# Side-chain replacements in a nanobody against a Sphingomonas TonB domain

The target was a TonB C-terminal domain-containing protein from Sphingomonas.

Target sequence: MMALALQAAAVAPDVGPPRDWSALAPLPFTTQPDYPASLSSFVEDEVKAGHCVPPKRVDGLSQVDISLAVLIVPGGSVKRIVPQAIDCPTVEQYSAGLILKMSRDNIKASPATDTWYRTSMTFTWGK

Starting nanobody binder, numbered sequentially along the chain: QVQLQESGGGLVQAGGSLRLSCAASGNPDDLYFMGWYRQAPGKEREFVAAISRDGYTSYADSVKGRFTISRDNAKNTVYLQMNSLKPEDTAVYYCASIPSEYWGQGTQVTVSS

The two are predicted to dock like this:
């Protein structure tokens, strides 16, 4: 009589992105997303409300940059998005949501295994 | 088209707890990131908490350690567990998609001293 004690399958650890994102390949969009200036207004409002660190100044404009690590499964779907921690949780989540929408049916990579990529967003607004 | 409906608000004494729910329907890609905002009388609407479909969370500093956001993807529902409530938490609480494209109608939370 065989014992019914089946060995439970090991749960693979849930691994985040590598610590160094500079080695990640750029997220390859099929069609480059359009980034209209209106996307920056939410970020401007969060900075004005004191929810973010002060923006940097570039060429007389206010600017916030954020990198995102994006996990792509075979077949090109997004599995996970991790925004860079910039001490601005609203902008971090906003940026991740935007990248998710821009990535829908729009990734030309089909990696053999789950693979991390890098992308970024830059928000600018003027005074 | 996305529809969001909040419930679970009410009157509670300081130090008490409430659990808010947000039932969501619509295109799953529009519901990947969901969150809670609140608006007190005479104040701007402010971020409270957010959660992604894969469970990544973030919180406003004013609620860290007291509030917990969670979601049940099978029910398409997002929850906000609010503990150690203070009078300053009194507001209308709104469920929203992120980026903030769709909003619920809000549920009132009142914390008495």
């Amino acid at each position: 009589m065989m014992a019914l004690a089946l060995q439970a399958a090991a749960v693979a650890p849930d691994v985040g992105p590598p610590r160094d994102w500079s080695a990640l390949a750029p997220l390859p969009f099929t069609t480059q997303p359009d980034y209209p200036a209106s996307l920056s207004s939410f970020v401007e409002d969060e900075v004005k409300a004191g929810h973010c660190v002060p923006p940097k100044r570039v060429d007389g404009l206010s600017q916030v940059d954020i990198s995102l690590a994006v996990l792509i499964v075979p077949g090109g779907s997004v599995k996970r998005i991790v925004p860079q921690a910039i001490d601005c949780p609203t902008v971090e989540q906003y940026s991740a949501g935007l990248i998710l929408k821009m990535s829908r049916d729009n990734i030309k990579a089909s990696p053999a295994t789950d693979t991390w990529y890098r992308t970024s967003m830059t928000f600018t607004w003027g005074k | 088209q996305v529809q969001l409906q909040e419930s679970g608000g009410g009157l509670v004494q300081a130090g008490g707890s409430l659990r808010l729910s947000c039932a969501a329907s619509g295109n799953p890609d529009d519901l990947y990131f969901m969150g809670w905002y609140r608006q007190a009388p005479g104040k701007e609407r402010e971020f409270v908490a957010a959660i992604s479909r894969d469970g990544y969370t973030s919180y406003a500093d004013s609620v860290k350690g007291r509030f917990t956001i969670s979601r049940d993807n099978a029910k398409n529902t997002v929850y906000l567990q609010m503990n150690s409530l203070k009078p300053e938490d009194t507001a209308v609480y709104y469920c929203a998609s992120i980026p903030s494209e769709y909003w619920g109608q809000g549920t009132q939370v009142t914390v008495s001293s």

No experimental measurements were used, and all structures and binding effects are computational predictions.

## 1. Y56->D and I98->P

The first mutant combined Y56->D in the binder's CDR2 with I98->P in CDR3. Y56 had rested against target P83 and Q93, and I98 against target Q93. The pair was predicted to strengthen binding and became the running best.

The binder shifted, with D56 forming a salt bridge to target R80 and P98 touching target Q93 and Y94. Binder Y32 also gained target R80 and I81, and binder Y37 reached target T90. Charge pairing and a stiffer CDR3 could both have helped, but this mutant did not separate them.

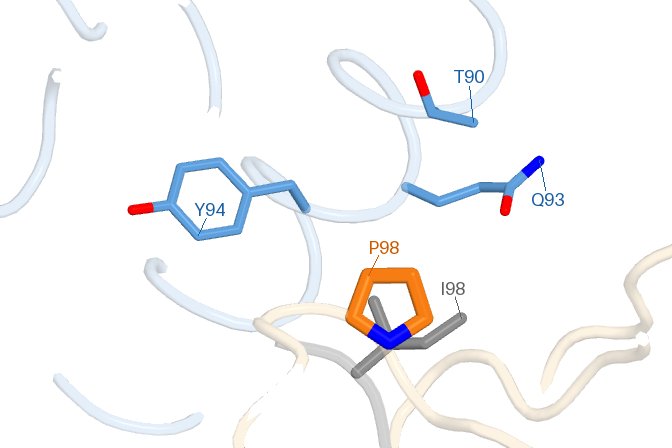
I98->P beside target T90, Q93 and Y94, with the old side chain in gray, the new one in orange and target residues in blue. Each close-up shows one of several predicted models, with close polar atoms joined by dashes; the discussion ignores those that don't recur across predictions.

## 2. L31->Y and F33->L

Both replacements lay in CDR1, where binder L31 had grazed target L100 and F33 had packed against target Q93 and A96. Predicted binding was weaker. No reliable pose emerged, leaving it unclear whether the added bulk at 31 or the lost ring at 33 was responsible.

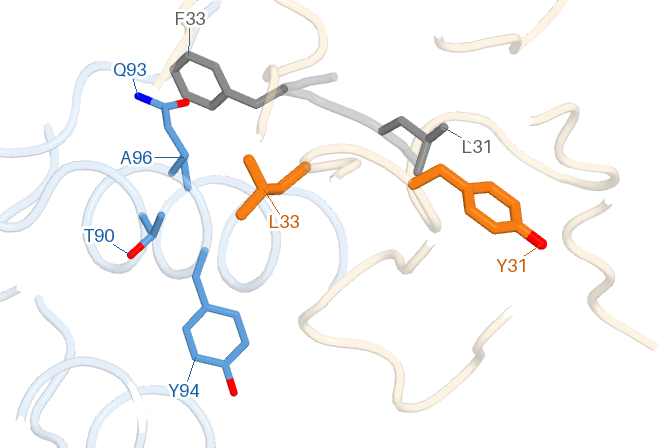
F33->L and L31->Y with target T90, Q93, Y94 and A96.

## 3. F33->E

F33->E exchanged the binder ring lying against target Q93 and A96 for a carboxylate. It was computed to be strongly unfavorable, and the binder could not be placed with confidence. A charged group, costly to strip of water, probably suited this flat packing site poorly.

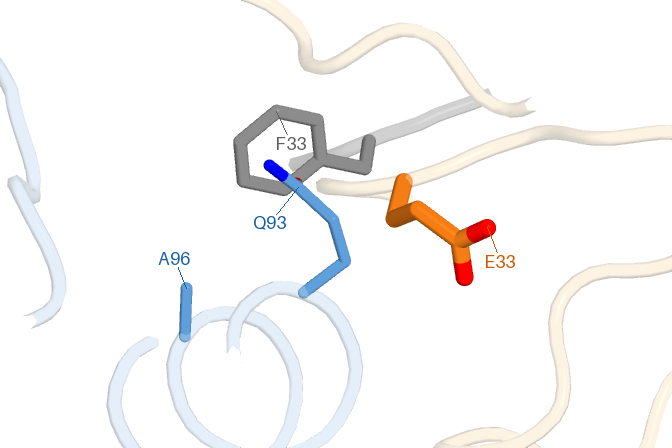
F33->E near target Q93 and A96.

## 4. R53->T

Binder R53, in CDR2, had hydrogen-bonded to the backbone of target V78. With R53->T, the mutant was predicted to bind worse. Its pose was uncertain, but threonine may have been too short to reach that backbone.

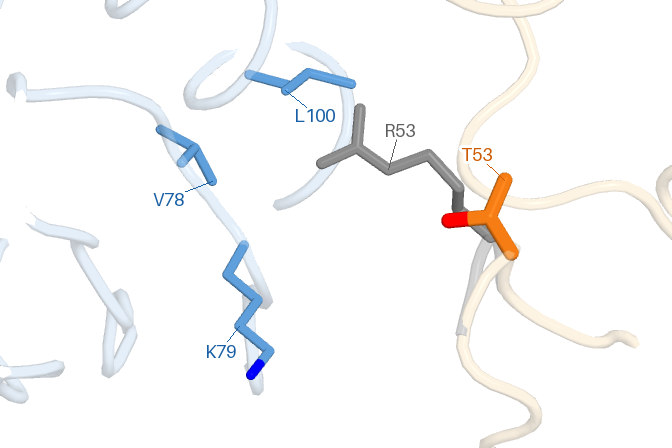
R53->T near target V78, K79 and L100.

## 5. Y32->P

This replacement removed a CDR1 tyrosine that touched target R80, I81 and L100 and hydrogen-bonded to the I81 backbone. The modelled interface deteriorated sharply, and no dependable pose remained. Proline lacks both the aromatic surface and a hydrogen-bond donor, and it may also have distorted the loop.

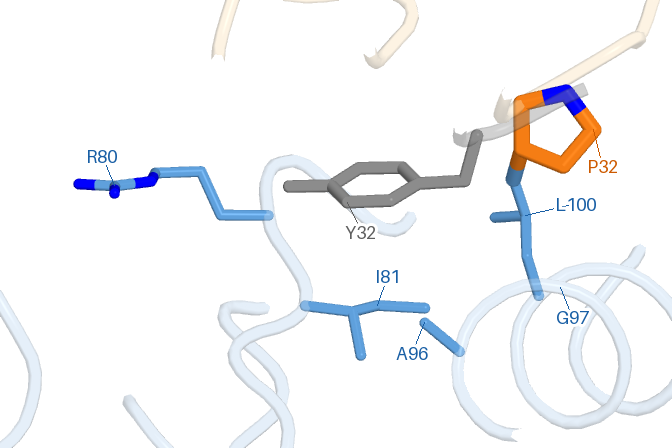
Y32->P with target R80, I81, A96, G97 and L100.

## 6. N27->S and D56->S

Serine replaced both binder N27, a CDR1 residue in marginal contact with target R104, and binder D56, the salt-bridge partner of target R80. Predicted binding was much weaker, and the placement became uncertain. Losing the charge pair was a plausible cause, although neither replacement was tested alone.

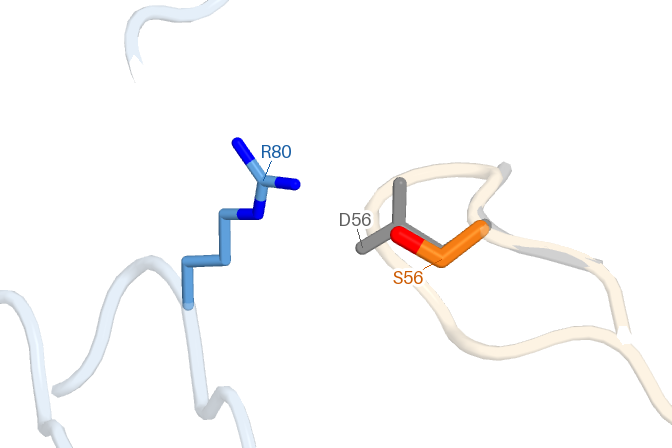
D56->S near target R80, with the mutant overlaid on the earlier design's pose.

## 7. Y32->T

Y32->T put a small, branched polar residue where the binder's tyrosine had spanned target R80, I81 and L100. It was predicted to weaken binding greatly, and no pose was well supported. Threonine keeps a normal backbone amide, so this result and that for proline together suggested a need for the large ring itself.

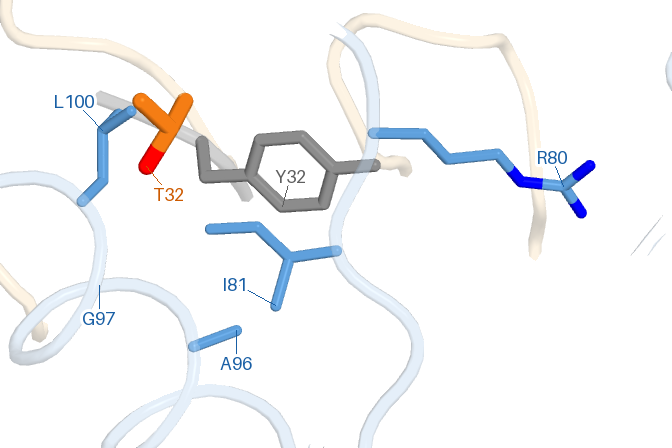
Y32->T overlaid on the earlier design's pose, with target R80, I81, A96, G97 and L100.

## 8. D30->T

In CDR1, binder D30 had formed a salt bridge with target R104. Its replacement by threonine was computed to be highly unfavorable. The resulting pose was unreliable, but the likely loss was the negative charge facing this basic part of the target.

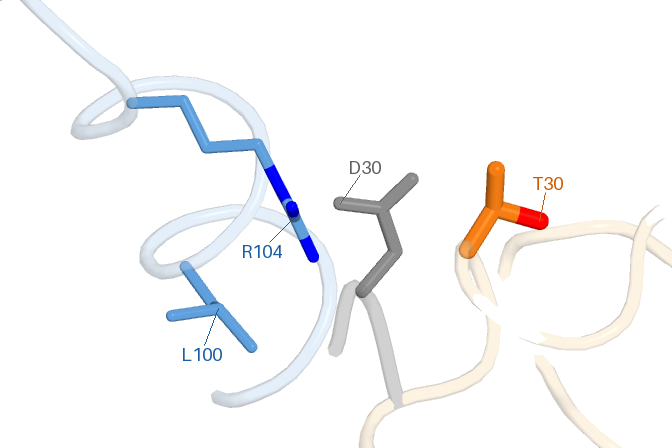
D30->T near target L100 and R104.

## 9. S58->N

Binder S58, in CDR2, had only brushed target P89 and Q93. The modelled interface improved with S58->N, which joined the running best. N58 made only light contact with target Q93, so the contacts did not explain the gain. Later models showed a hydrogen bond between the two, suggesting that the longer amide offered useful reach.

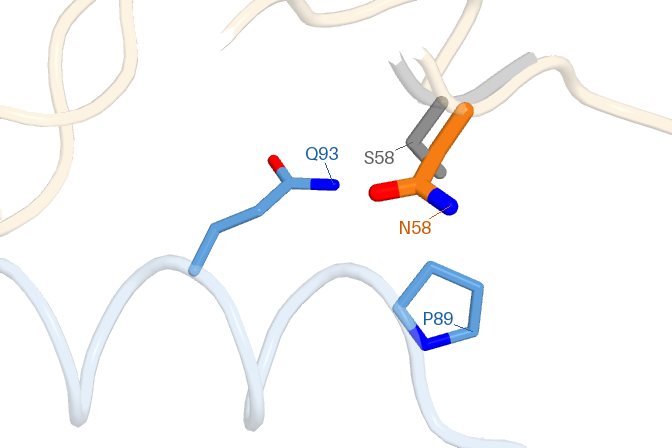
S58->N beside target P89 and Q93.

## 10. S100->F

S100->F placed an aromatic ring at a binder CDR3 position that had made no consistent target contact. This mutant was predicted to bind better and was carried forward.

F100 settled against target F42 and Y94, probably covering hydrophobic surface that serine had left unused. That apparently outweighed three contacts lost in this model: binder Y37 with target T90, binder A50 with target Q93, and binder R53 with the target V78 backbone.

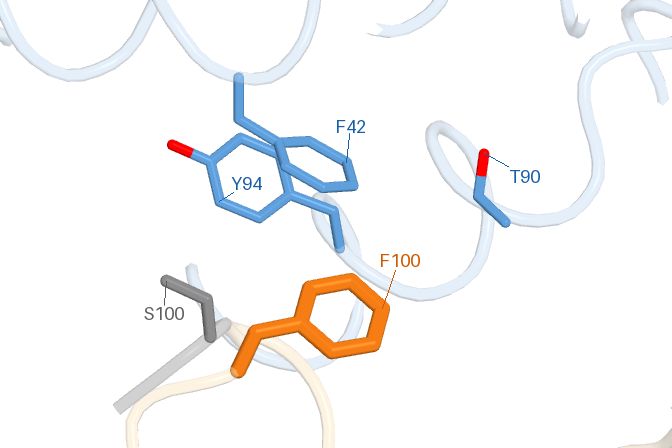
S100->F with target F42, T90 and Y94.

## 11. P98->K

Binder P98, which lay against target Q93, was replaced by lysine. Predicted binding became far weaker, and no trustworthy pose was found. A long, charged side chain may have fitted poorly here, or CDR3 may have needed proline's restraint.

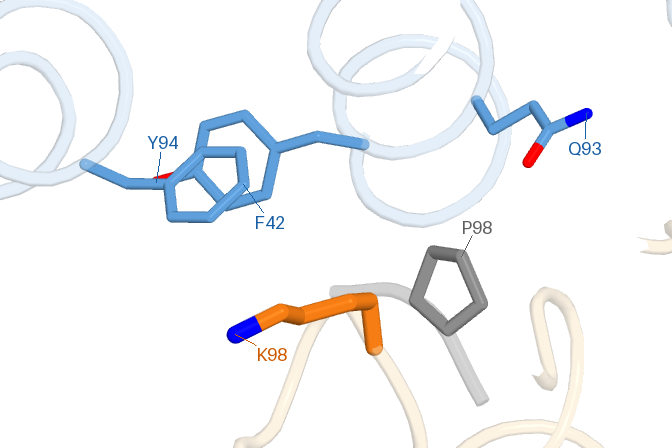
P98->K near target F42, Q93 and Y94.

## 12. P99->A

The neighboring binder proline, P99, had contacted target Y94, G97, L98 and K101. P99->A was computed to be unfavorable.

A99 kept the first three contacts but not K101. Elsewhere, binder Y32 traded target R80 and I81 for L100, and binder F47 left target Q93, while binder P98 and F100 gained target F42 and L100, respectively. Proline probably supplied both packing surface and a loop shape that positioned the binder.

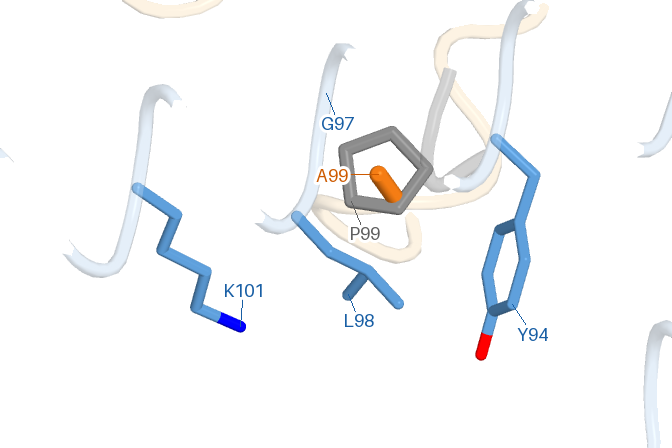
P99->A with target Y94, G97, L98 and K101.

## 13. P98->V

P98->V substituted a similarly sized nonpolar residue for the binder proline touching target Q93. The modelled interface deteriorated markedly.

V98 still touched Q93, and binder D29 gained a salt bridge to target R104. However, binder Y32 moved from target R80 and I81 to L100, and binder F33 lost target Q93. Taken with lysine, valine suggested that proline's backbone constraint mattered more than its local contact.

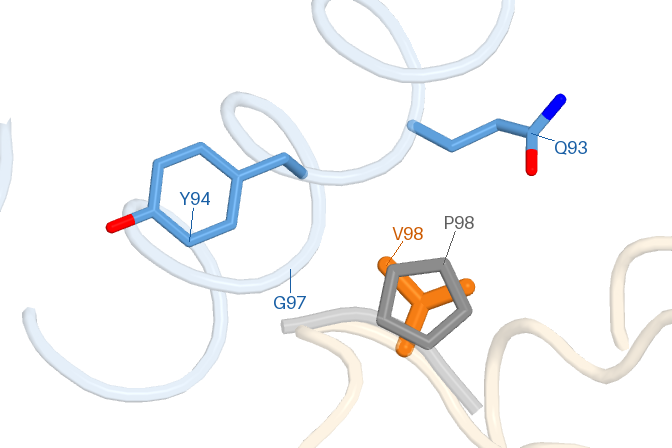
P98->V with target Q93, Y94 and G97.

## 14. F33->N

Asparagine replaced the binder phenylalanine that covered target Q93 and A96. The mutant was predicted to bind much worse. N33 scarcely reached Q93 and lost A96, although binder Y32 gained contact with target L100. Since a neutral amide fared poorly, as glutamate had, the missing ring was a likelier common cause than charge.

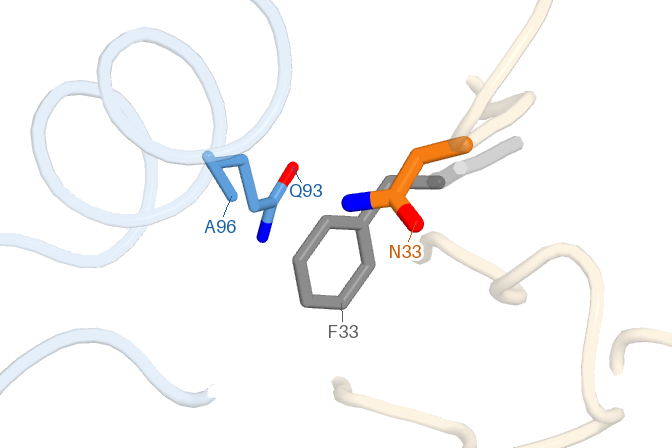
F33->N beside target Q93 and A96.

## 15. F33->Y

F33->Y added a hydroxyl to the same binder ring over target Q93 and A96. Predicted binding was stronger, and the mutant became the running best. Y33 preserved both contacts, consistent with an aromatic preference here. No new hydrogen bond appeared, so its advantage over phenylalanine remained unexplained.

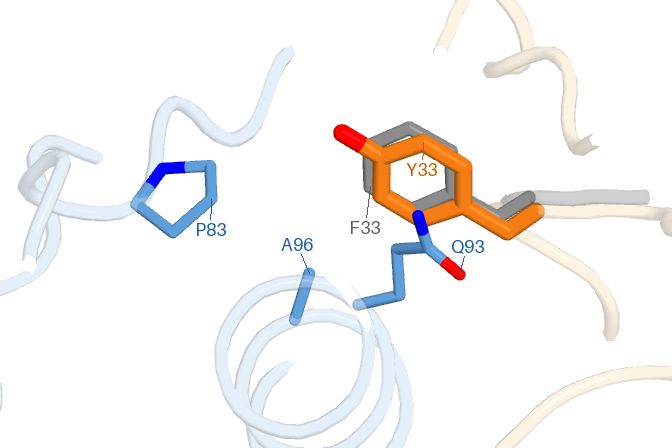
F33->Y with target P83, Q93 and A96.

## 16. Y32->W and N58->R

This mutant enlarged two binder residues. Y32 had touched target R80, I81 and L100 and bonded to the I81 backbone, while N58 had hydrogen-bonded to target Q93. Together, the replacements were predicted to weaken binding.

W32 kept the backbone bond but exchanged target L100 for K79, and R58 formed a salt bridge with target E92 in place of the Q93 bond. Binder Y37 gained a hydrogen bond to target Q93, and binder F47 reached target P89. The bridge from binder D56 to target R80 disappeared, which may have offset these gains, but neither replacement could be blamed individually.

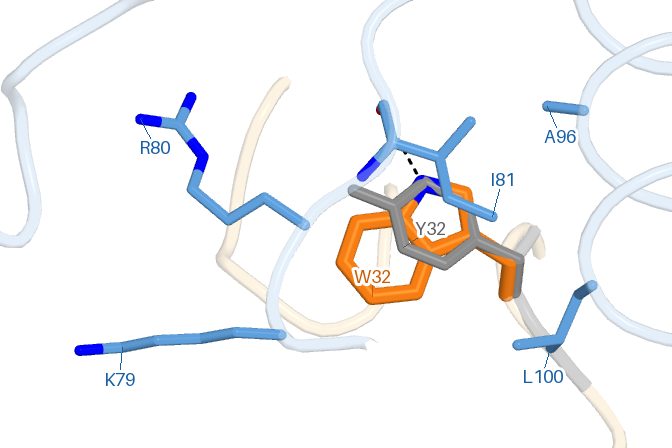
Y32->W with target K79, R80, I81, A96 and L100.

## 17. F100->W

F100->W enlarged the binder ring that sat against target F42 and Y94. It was computed to be unfavorable. W100 retained both partners, added target Q93 and hydrogen-bonded to the target T90 backbone. These contacts did not account for the decline, though the bulkier indole may have strained the fit.

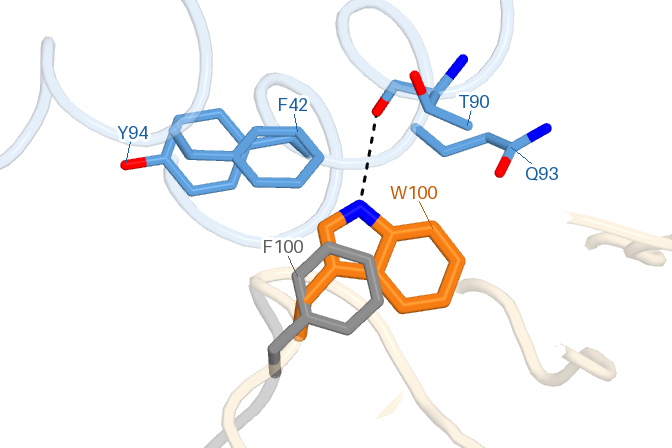
F100->W with target F42, T90, Q93 and Y94.

## 18. E101->N

Binder E101, in CDR3, had paired with target K101 through a salt bridge. With E101->N, predicted binding was substantially weaker and the pose was poorly defined. Asparagine is shorter and uncharged, so it probably could not sustain the pairing.

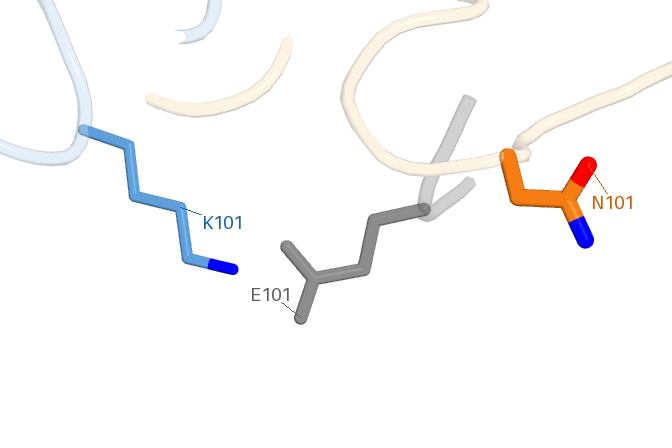
E101->N near target K101.

## 19. D56->Y

D56->Y restored the binder's original tyrosine in place of the aspartate paired with target R80. The modelled interface deteriorated. Y56 found no lasting target contact, suggesting that the acid suited the shifted pose better. This single reversal supported a contribution from Y56->D in the first mutant.

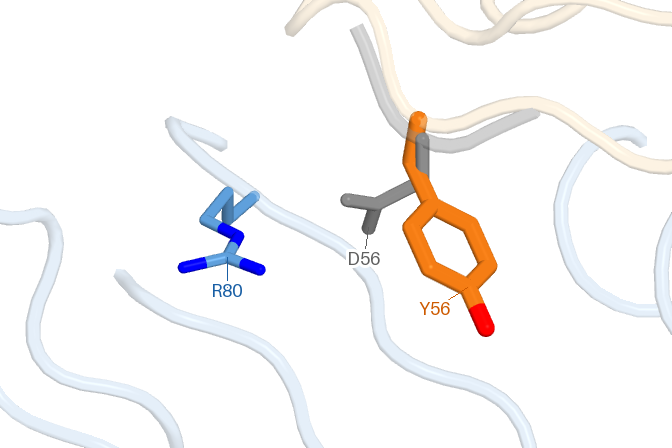
D56->Y near target R80.

## The best design

The best design overall was mutant 15, carrying F33->Y, Y56->D, S58->N, I98->P and S100->F. It was predicted to bind far better than the starting nanobody, and its interface was modelled with confidence.

Final sequence: QVQLQESGGGLVQAGGSLRLSCAASGNPDDLYYMGWYRQAPGKEREFVAAISRDGDTNYADSVKGRFTISRDNAKNTVYLQMNSLKPEDTAVYYCASPPFEYWGQGTQVTVSS

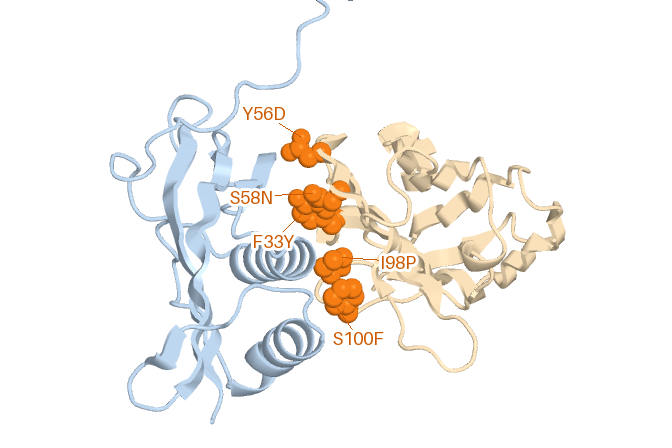
The whole final complex, with the target in pale blue, the binder in pale orange and side chains that differ from the start as orange spheres.

## What the predictions favored for this target

The predictions favored aromatic and proline packing against the target's helical surface. Binder position 33 preferred a ring, best as tyrosine, over target Q93 and A96, while binder F100 suited target F42 and Y94. Binder Y32 linked target L100 to the strand carrying R80 and I81. Prolines at binder 98 and 99 lay along target Q93, Y94, G97 and L98 and probably held CDR3 in shape. Framework F47, which was never varied, added contact with target T90 and Q93.

Around this core, the models favored acids facing the target's basic residues: binder D30 with target R104, binder E101 with target K101, and binder D56, alongside the untested D54, with target R80. Binder R53 and N58 supplied hydrogen bonds to the target V78 backbone and Q93 side chain, respectively.

The predictions argued against neutralizing the tested acids, shortening binder R53, removing the rings at binder 32 or 33, or replacing either CDR3 proline. Extra bulk was not reliably useful either, since tryptophan at binder 100 made more contacts than phenylalanine yet was predicted to bind worse.